Target, the bacterial transcription antitermination protein NusB: MADDNQSGGQTASKGKAKKDRGLTFRARTTARLGAVQVLYQLMMNPDRQVEAAVRDFLEQPPPVDPDAEQDATLVPPATELLSKIVRGVHAGSEDLDSMIDGQVTGPWNAERIEPLLRCLLRAGAYELLNHSQFDSSLLIKEYMTVTDGFFSEKEPKLVNAVMDRLAKQLRG

Starting nanobody: QVQLVESGGGLVQPRGSLRLSCAASGFTVSNYNMSWYRQAPGKEREMVSTIFRKYGFRNYSDSVKGRFTISRDNAKNTVYLHMNSLKPEDTAVYYCNAETSSENPWGQGTQVTVSS

Modelled complex:
């Protein structure tokens, strides 16, 4: 079970001078939000290098959390998790797409999955396949939170269905 | 009714600056991914910048990165594109778009012309 969502070795309590605790997310959740954004950036800018895209994202100031009181920002991302998701998805996106598309049923059309939603589903599928240290129920809950960061309409139902089916297939 | 109205375009000298505004009505801009696109004569419409739903992560095309900044003012329900270091190749009609809405509305566009 995840304990504290402070990024990278928080047991040392390094850098706590900026402790504004209006934040609602753990560092892993910020990493997943960031990974989807970076993957989308790479998709829209195909000549950009993966390492540069990750670095540029990590060097930006954290965004403000609109659900937090005052001007609190998101907790900085867990950098290693962000990097693993981005690199893993970028290196194996065709295989991840095959798994995702195999789970798209009913009124959805795999061909018409929007690019940003595709990036999100790739990240979720990648973690279900490769991050066995996280329970599938934890990952599904995390990716529902991530989906809320990017979509407000019908997409959460699709993400939940695809990830639930993949979890049963891959972990079950 | 969902509407987007772009403004702030005009004629500007090279290396000049402009701020474009996209005023939204009928929906809340922080609930949608909001993008600027541009279309130069004879070219396809291309993405310039996106500010993502809720937390406001930002994306820029390589051609504008470092020169343009997208921002959002939730109190005014408005998205901005701050354009600096303008070049003749930035000449285009600029469009605002709300991505992932059921209608994906576009505005009418605002002309930016960078003289040589």
């Amino acid at each position: 079970m995840a304990d504290d969502n402070q990024s990278g070795g928080q047991t040392a309590s390094k850098g706590k001078a900026k402790k504004d605790r209006g934040l609602t997310f753990r560092a892993r959740t910020t990493a997943r939000l960031g990974a989807v954004q970076v993957l989308y950036q790479l998709m829209m800018n195909p000549d950009r290098q993966v390492e540069a895209a990750v670095r540029d994202f990590l060097e930006q100031p954290p965004p403000v959390d609109p659900d937090a009181e005052q001007d609190a920002t998101l907790v900085p991302p867990a950098t290693e998790l962000l990097s693993k998701i981005v690199r893993g998805v970028h290196a194996g996106s065709e295989d991840l797409d095959s798994m995702i598309d195999g789970q798209v049923t009913g009124p959805w059309n795999a061909e018409r999955i929007e690019p940003l939603l595709r990036c999100l589903l790739r990240a979720g599928a990648y973690e279900l396949l490769n991050h066995s240290q996280f329970d599938s129920s934890l990952l599904i809950k995390e990716y529902m939170t991530v989906t809320d960061g990017f979509f407000s309409e019908k997409e959460p139902k699709l993400v939940n269905a695809v990830m639930d089916r993949l979890a049963k297939q891959l972990r079950g | 009714q969902v509407q987007l109205v772009e403004s702030g375009g005009g004629l500007v000298q090279p290396r000049g600056s402009l701020r474009l505004s996209c005023a939204a009505s009928g929906f809340t801009v922080s609930n949608y991914n909001m993008s600027w696109y541009r279309q130069a004569p004879g070219k396809e419409r291309e993405m310039v910048s996106t500010i993502f739903r809720k937390y406001g992560f930002r994306n820029y095309s390589d051609s504008v990165k470092g020169r343009f900044t997208i921002s959002r003012d939730n109190a005014k329900n408005t998205v901005y594109l701050h354009m600096n270091s303008l070049k003749p190749e930035d000449t285009a009609v600029y469009y605002c778009n709300a991505e992932t809405s059921s209608e994906n509305p576009w505005g009418q566009g605002t002309q930016v012309t960078v003289s040589s």

The site on NusB combines helical residues (Leu33, Gln37, Tyr40, Gln41, Met44), an acidic loop running from Pro63 to Leu74, and a helix end and loop spanning Asp148 to Glu153. The nanobody meets it mainly through CDR2, with help from CDR1, CDR3 and the framework. Numbering is sequential along each chain, with no antibody scheme applied. All structures and outcomes here are computed predictions, and no binding was measured.

Each mutant is built on and compared with the current lead, initially the starting nanobody. Replacements always refer to the nanobody.

Tyr55Glu, in CDR2, is expected to reduce affinity sharply. The tyrosine rests against the target's Leu33, Leu74 and Gly149, whereas the mutant cannot be placed reliably on NusB. A carboxylate is probably a poor substitute for a ring beside those leucines.

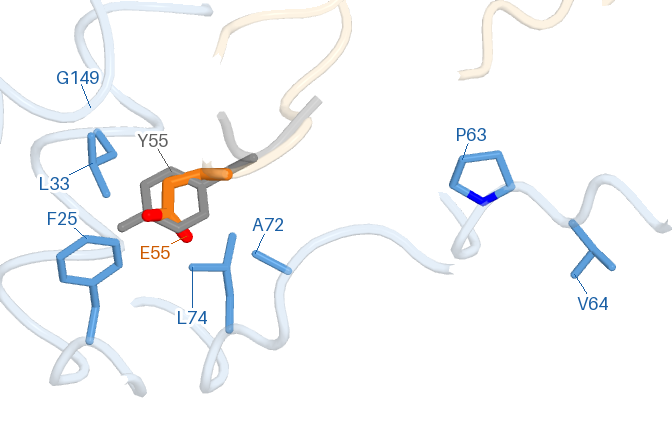
Tyr55Glu near the target's Leu33, Leu74 and Gly149, with the old side chain in gray, the new one in orange and target residues in blue. The close-ups each come from a single predicted structure, whose polar contacts are dashed; the discussion ignores those that don't recur across predictions.

With Arg53Pro, also in CDR2, a large loss of affinity is expected. The arginine forms a salt bridge with the target's Asp148, hydrogen bonds to the backbone of Asp148 and Phe151, and lies along Gly149 to Ser152. The proline mutant has no dependable binding mode, plausibly because proline lacks that reach and those hydrogen bond donors, and also constrains the loop.

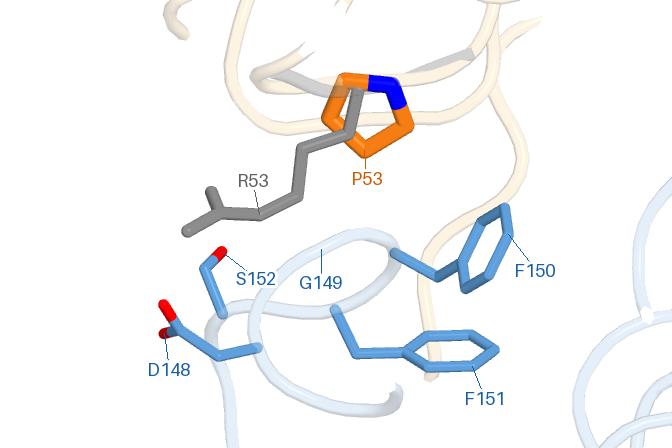
Arg53Pro beside the target's Asp148 to Ser152.

Next door, Lys54Arg is expected to enhance affinity. Lysine pairs with the target's Asp148 and touches Gly149. Arginine keeps these contacts and adds a salt bridge to Asp71, so its broad guanidinium group seems well suited to linking the acidic loop to the helix end. This mutant becomes the current lead.

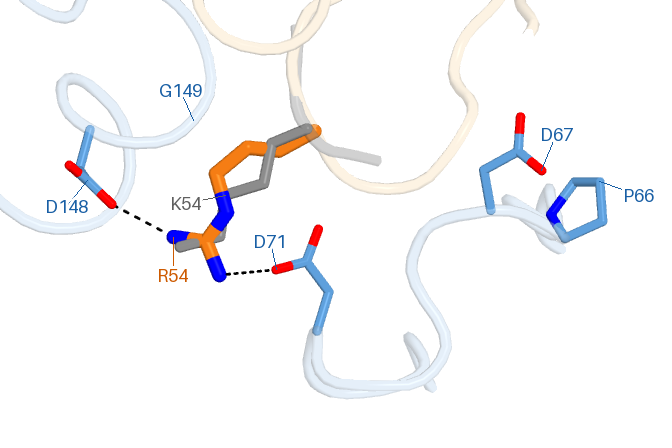
Lys54Arg with the target's Asp71, Asp148 and Gly149.

Asn59Tyr/Ser101Leu, in CDR2 and CDR3 respectively, is expected to enhance affinity. In the current lead, Asn59 touches only the target's Gln41, while tyrosine spreads across Tyr40, Gln41 and Met44 and hydrogen bonds to Asn45. Ser101 hydrogen bonds to the target's Glu153 and contacts Lys154, but leucine merely grazes Glu153. The contacts point toward the tyrosine, though this mutant cannot separate the two effects. Both replacements are carried forward.

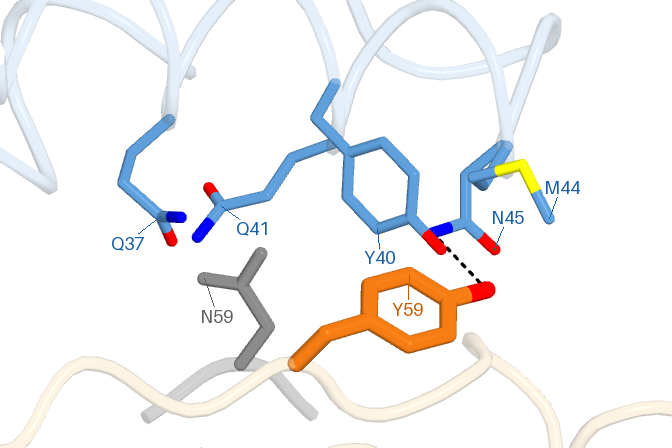
Asn59Tyr with the target's Tyr40, Gln41, Met44 and Asn45.

In CDR1, Ser30Leu is expected to reduce affinity greatly. Neither side chain makes lasting contact with NusB, and elsewhere the nanobody's Lys65 even gains a salt bridge to the target's Asp56. The contacts do not explain this result.

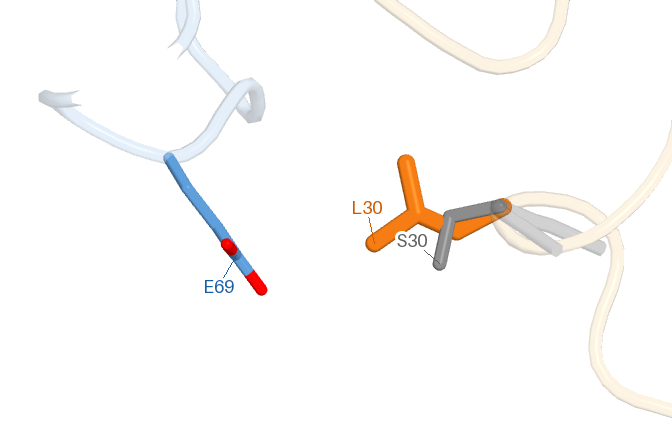
Ser30Leu and the target's Glu69.

For Arg53Lys, the expectation is a steep drop in affinity. Lysine preserves the charge and hydrogen bonds to the target's Ser152 and the backbone of Asp148 and Phe151. However, of arginine's packing along Gly149 to Ser152, only the Phe150 contact survives, and the nanobody's Tyr59 comes away from the target's Tyr40 and Met44. Together with the proline result, this suggests that arginine's length and flat head matter beyond its charge.

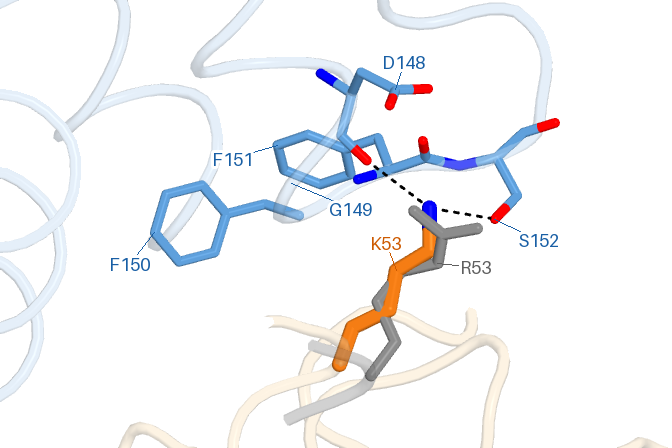
Arg53Lys alongside the target's Asp148, Phe150, Phe151 and Ser152.

Arg58Ala, in CDR2, is expected to enhance affinity. The arginine only brushes the target's Gln37, Val64 and Pro66, and alanine retains a faint contact with Gln37. Meanwhile, the nanobody's Arg53 recovers the salt bridge to Asp148 that it had in the starting design, and its framework Arg72 switches from the target's Asp65 to Asp67. Trimming a long, underused side chain may let its neighbors settle better. The alanine joins the current lead.

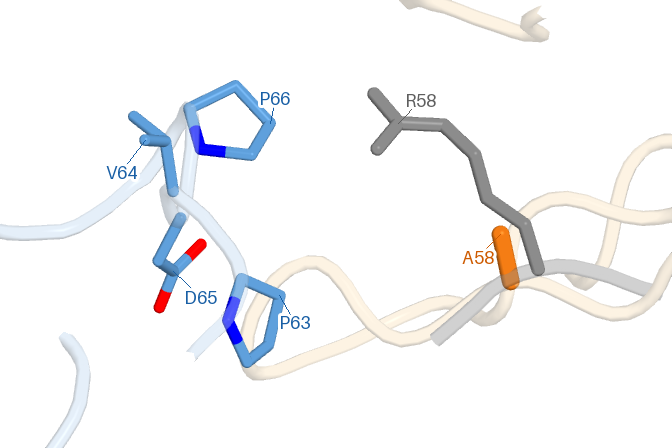
Arg58Ala next to the target's Pro63 to Pro66.

A large reduction in affinity is expected from Tyr59Asp. Aspartate touches only the target's Gln41, giving up Tyr40, Met44 and the hydrogen bond to Asn45. The nanobody's Asp62 also loses its hold on Gln41 and Asn45. A short, charged side chain appears unable to cover this partly hydrophobic surface.

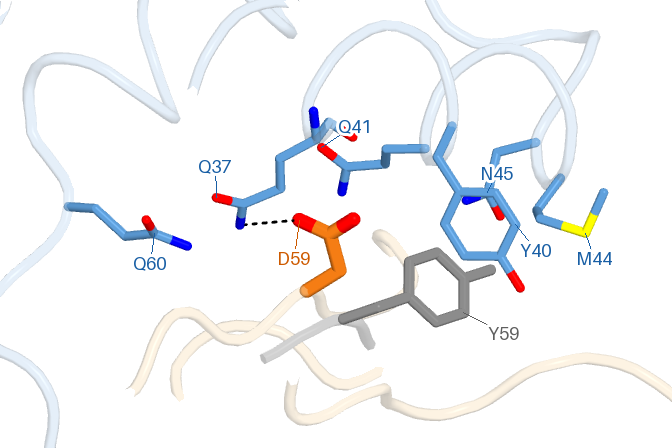
Tyr59Asp with the target's Tyr40, Gln41, Met44 and Asn45.

Arg54His/Thr100Asn is expected to reduce affinity substantially. Histidine hydrogen bonds to the target's Asp148 and still touches Gly149, but arginine's salt bridges to Asp71 and Asp148 are gone. In CDR3, asparagine keeps threonine's contact with the target's Phe151 and adds one with Glu114. Losing the positive charge between the aspartates is a plausible cause, although neither replacement is tested alone.

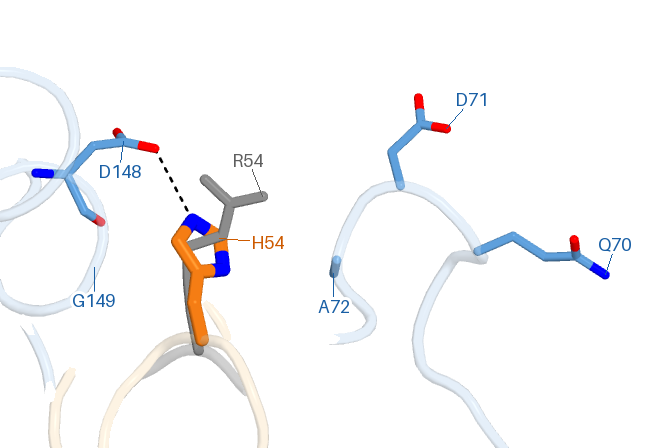
Arg54His with the target's Asp71, Asp148 and Gly149.

Tyr59His is expected to reduce affinity by a wide margin. The smaller ring still lies against the target's Tyr40, Gln41 and Met44, but makes no hydrogen bond to Asn45. The nanobody's Phe57 also slips away from the target's Leu33 and Phe150. A ring by itself therefore seems insufficient here.

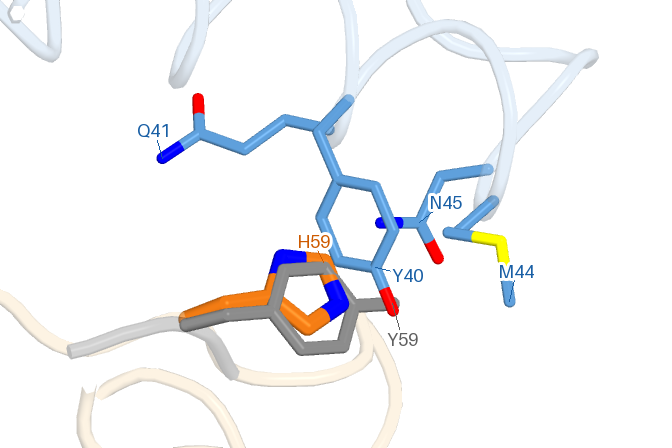
Tyr59His against the target's Tyr40, Gln41, Met44 and Asn45.

With Tyr59Val, expected affinity falls a long way. Valine contacts the target's Gln37, Tyr40 and Gln41 but misses Met44 and Asn45, and the nanobody's Phe57 again loses Leu33 and Phe150. Asparagine, aspartate, histidine and valine are all shorter than tyrosine, which suggests that this position rewards covering the helix while also reaching Asn45.

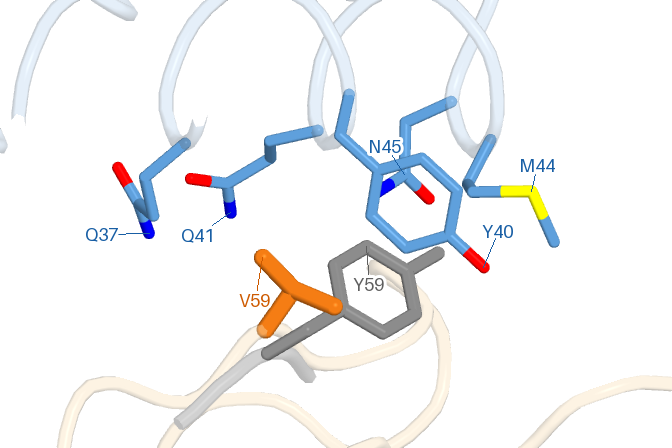
Tyr59Val with the target's Gln37, Tyr40, Gln41 and Met44.

Phe52Tyr, in CDR2, is expected to reduce affinity severely. Phenylalanine sits among the target's Tyr40, Leu116 and Phe150. Tyrosine trades Tyr40 for Gln37 without gaining a hydrogen bond, and the nanobody's Phe57 loses Phe150. The hydroxyl may be hard to accommodate in this largely nonpolar spot.

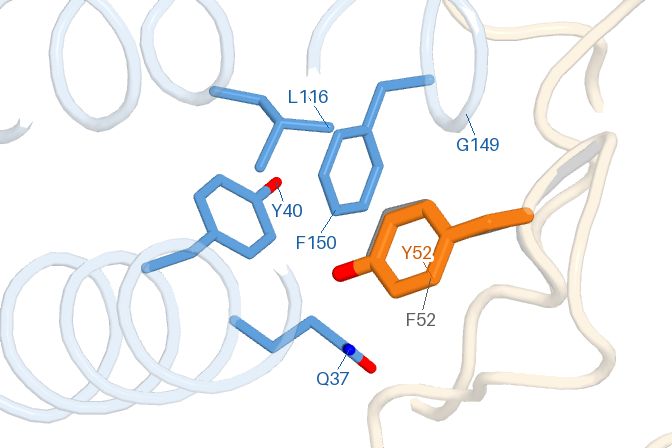
Phe52Tyr among the target's Gln37, Tyr40, Leu116 and Phe150.

Ser102Arg, in CDR3, is expected to leave affinity about the same. Serine has only marginal contact with the target's Glu153, and arginine finds no stable partner, so a nearby acid does not guarantee a salt bridge. The current lead keeps its serine.

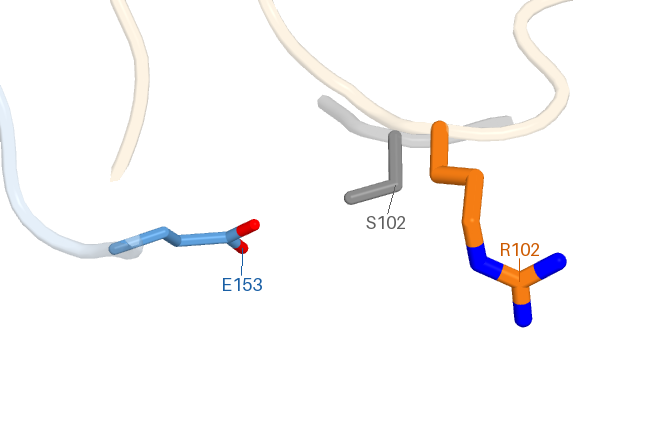
Ser102Arg near the target's Glu153.

Back in CDR2, Phe57Ile is expected to reduce affinity. The ring contacts the target's Leu33, Gln37, Pro63, Leu74 and Phe150, whereas isoleucine no longer reaches Pro63 or Leu74. It is suitably hydrophobic but probably too small to span the patch.

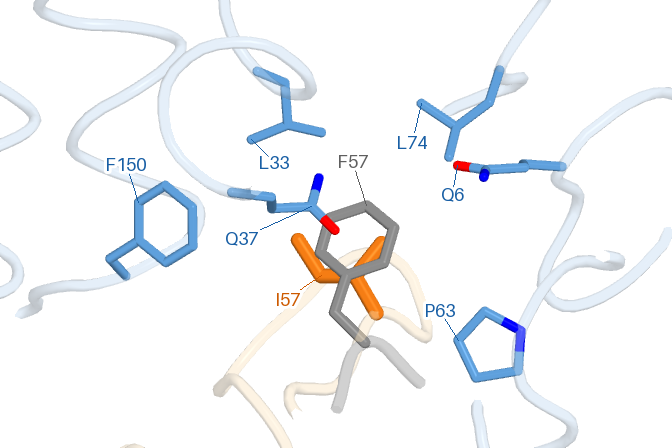
Phe57Ile with the target's Leu33, Gln37, Pro63, Leu74 and Phe150.

From Phe57Tyr, a large fall in affinity is expected. Tyrosine keeps the target's Gln37, Pro63 and Leu74 and touches NusB's own Phe57, but loses Leu33 and Phe150. The added hydroxyl may shift the ring off those residues. Since isoleucine retains them and suffers less, they may be the more important part of the patch.

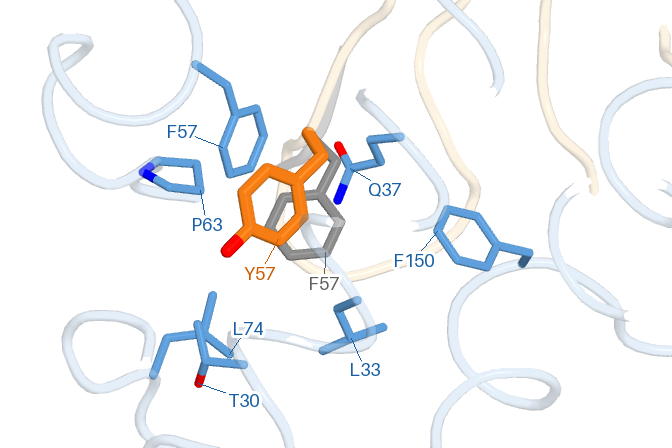
Phe57Tyr with the target's Leu33, Phe57, Pro63, Leu74 and Phe150.

The best design overall is Lys54Arg/Arg58Ala/Asn59Tyr/Ser101Leu, which has a confidently modelled interface and is expected to have much higher affinity than the starting nanobody.

Final sequence: QVQLVESGGGLVQPRGSLRLSCAASGFTVSNYNMSWYRQAPGKEREMVSTIFRRYGFAYYSDSVKGRFTISRDNAKNTVYLHMNSLKPEDTAVYYCNAETLSENPWGQGTQVTVSS

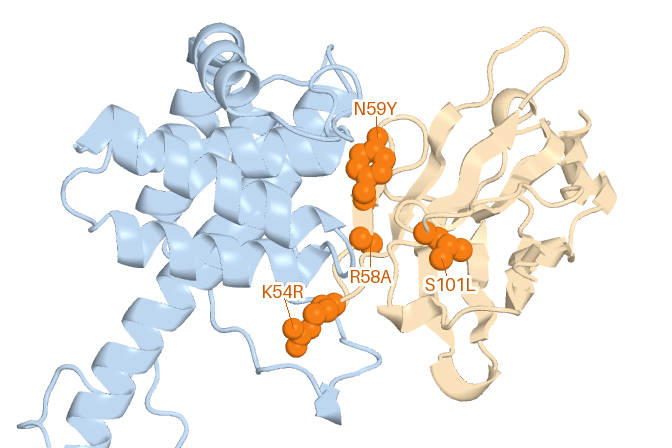
The final complex, with NusB in pale blue, the nanobody in pale orange and the side chains that differ from the start as orange spheres.

For this site on NusB, the predictions favor an interface carried by CDR2, with an aromatic core flanked by arginines. The nanobody's positions 52 and 57 do best with phenylalanine, covering the target's hydrophobic surface around Phe150, Leu116 and Leu33. Position 55 suits a tyrosine against the target's Leu33 and Leu74, and position 59 a tyrosine that spans Tyr40 to Met44 and hydrogen bonds to Asn45. Arginine is preferred at 53, along the target's Asp148 to Ser152, and at 54, between Asp71 and Asp148, while a small alanine is favored over arginine at 58.

The predictions argue against acids at 55 or 59, smaller side chains at 57 or 59, an added hydroxyl at 52 or 57, and lysine or proline at 53. They also disfavor leucine at 30, for reasons the contacts do not reveal, and show no benefit from a positive charge at 102.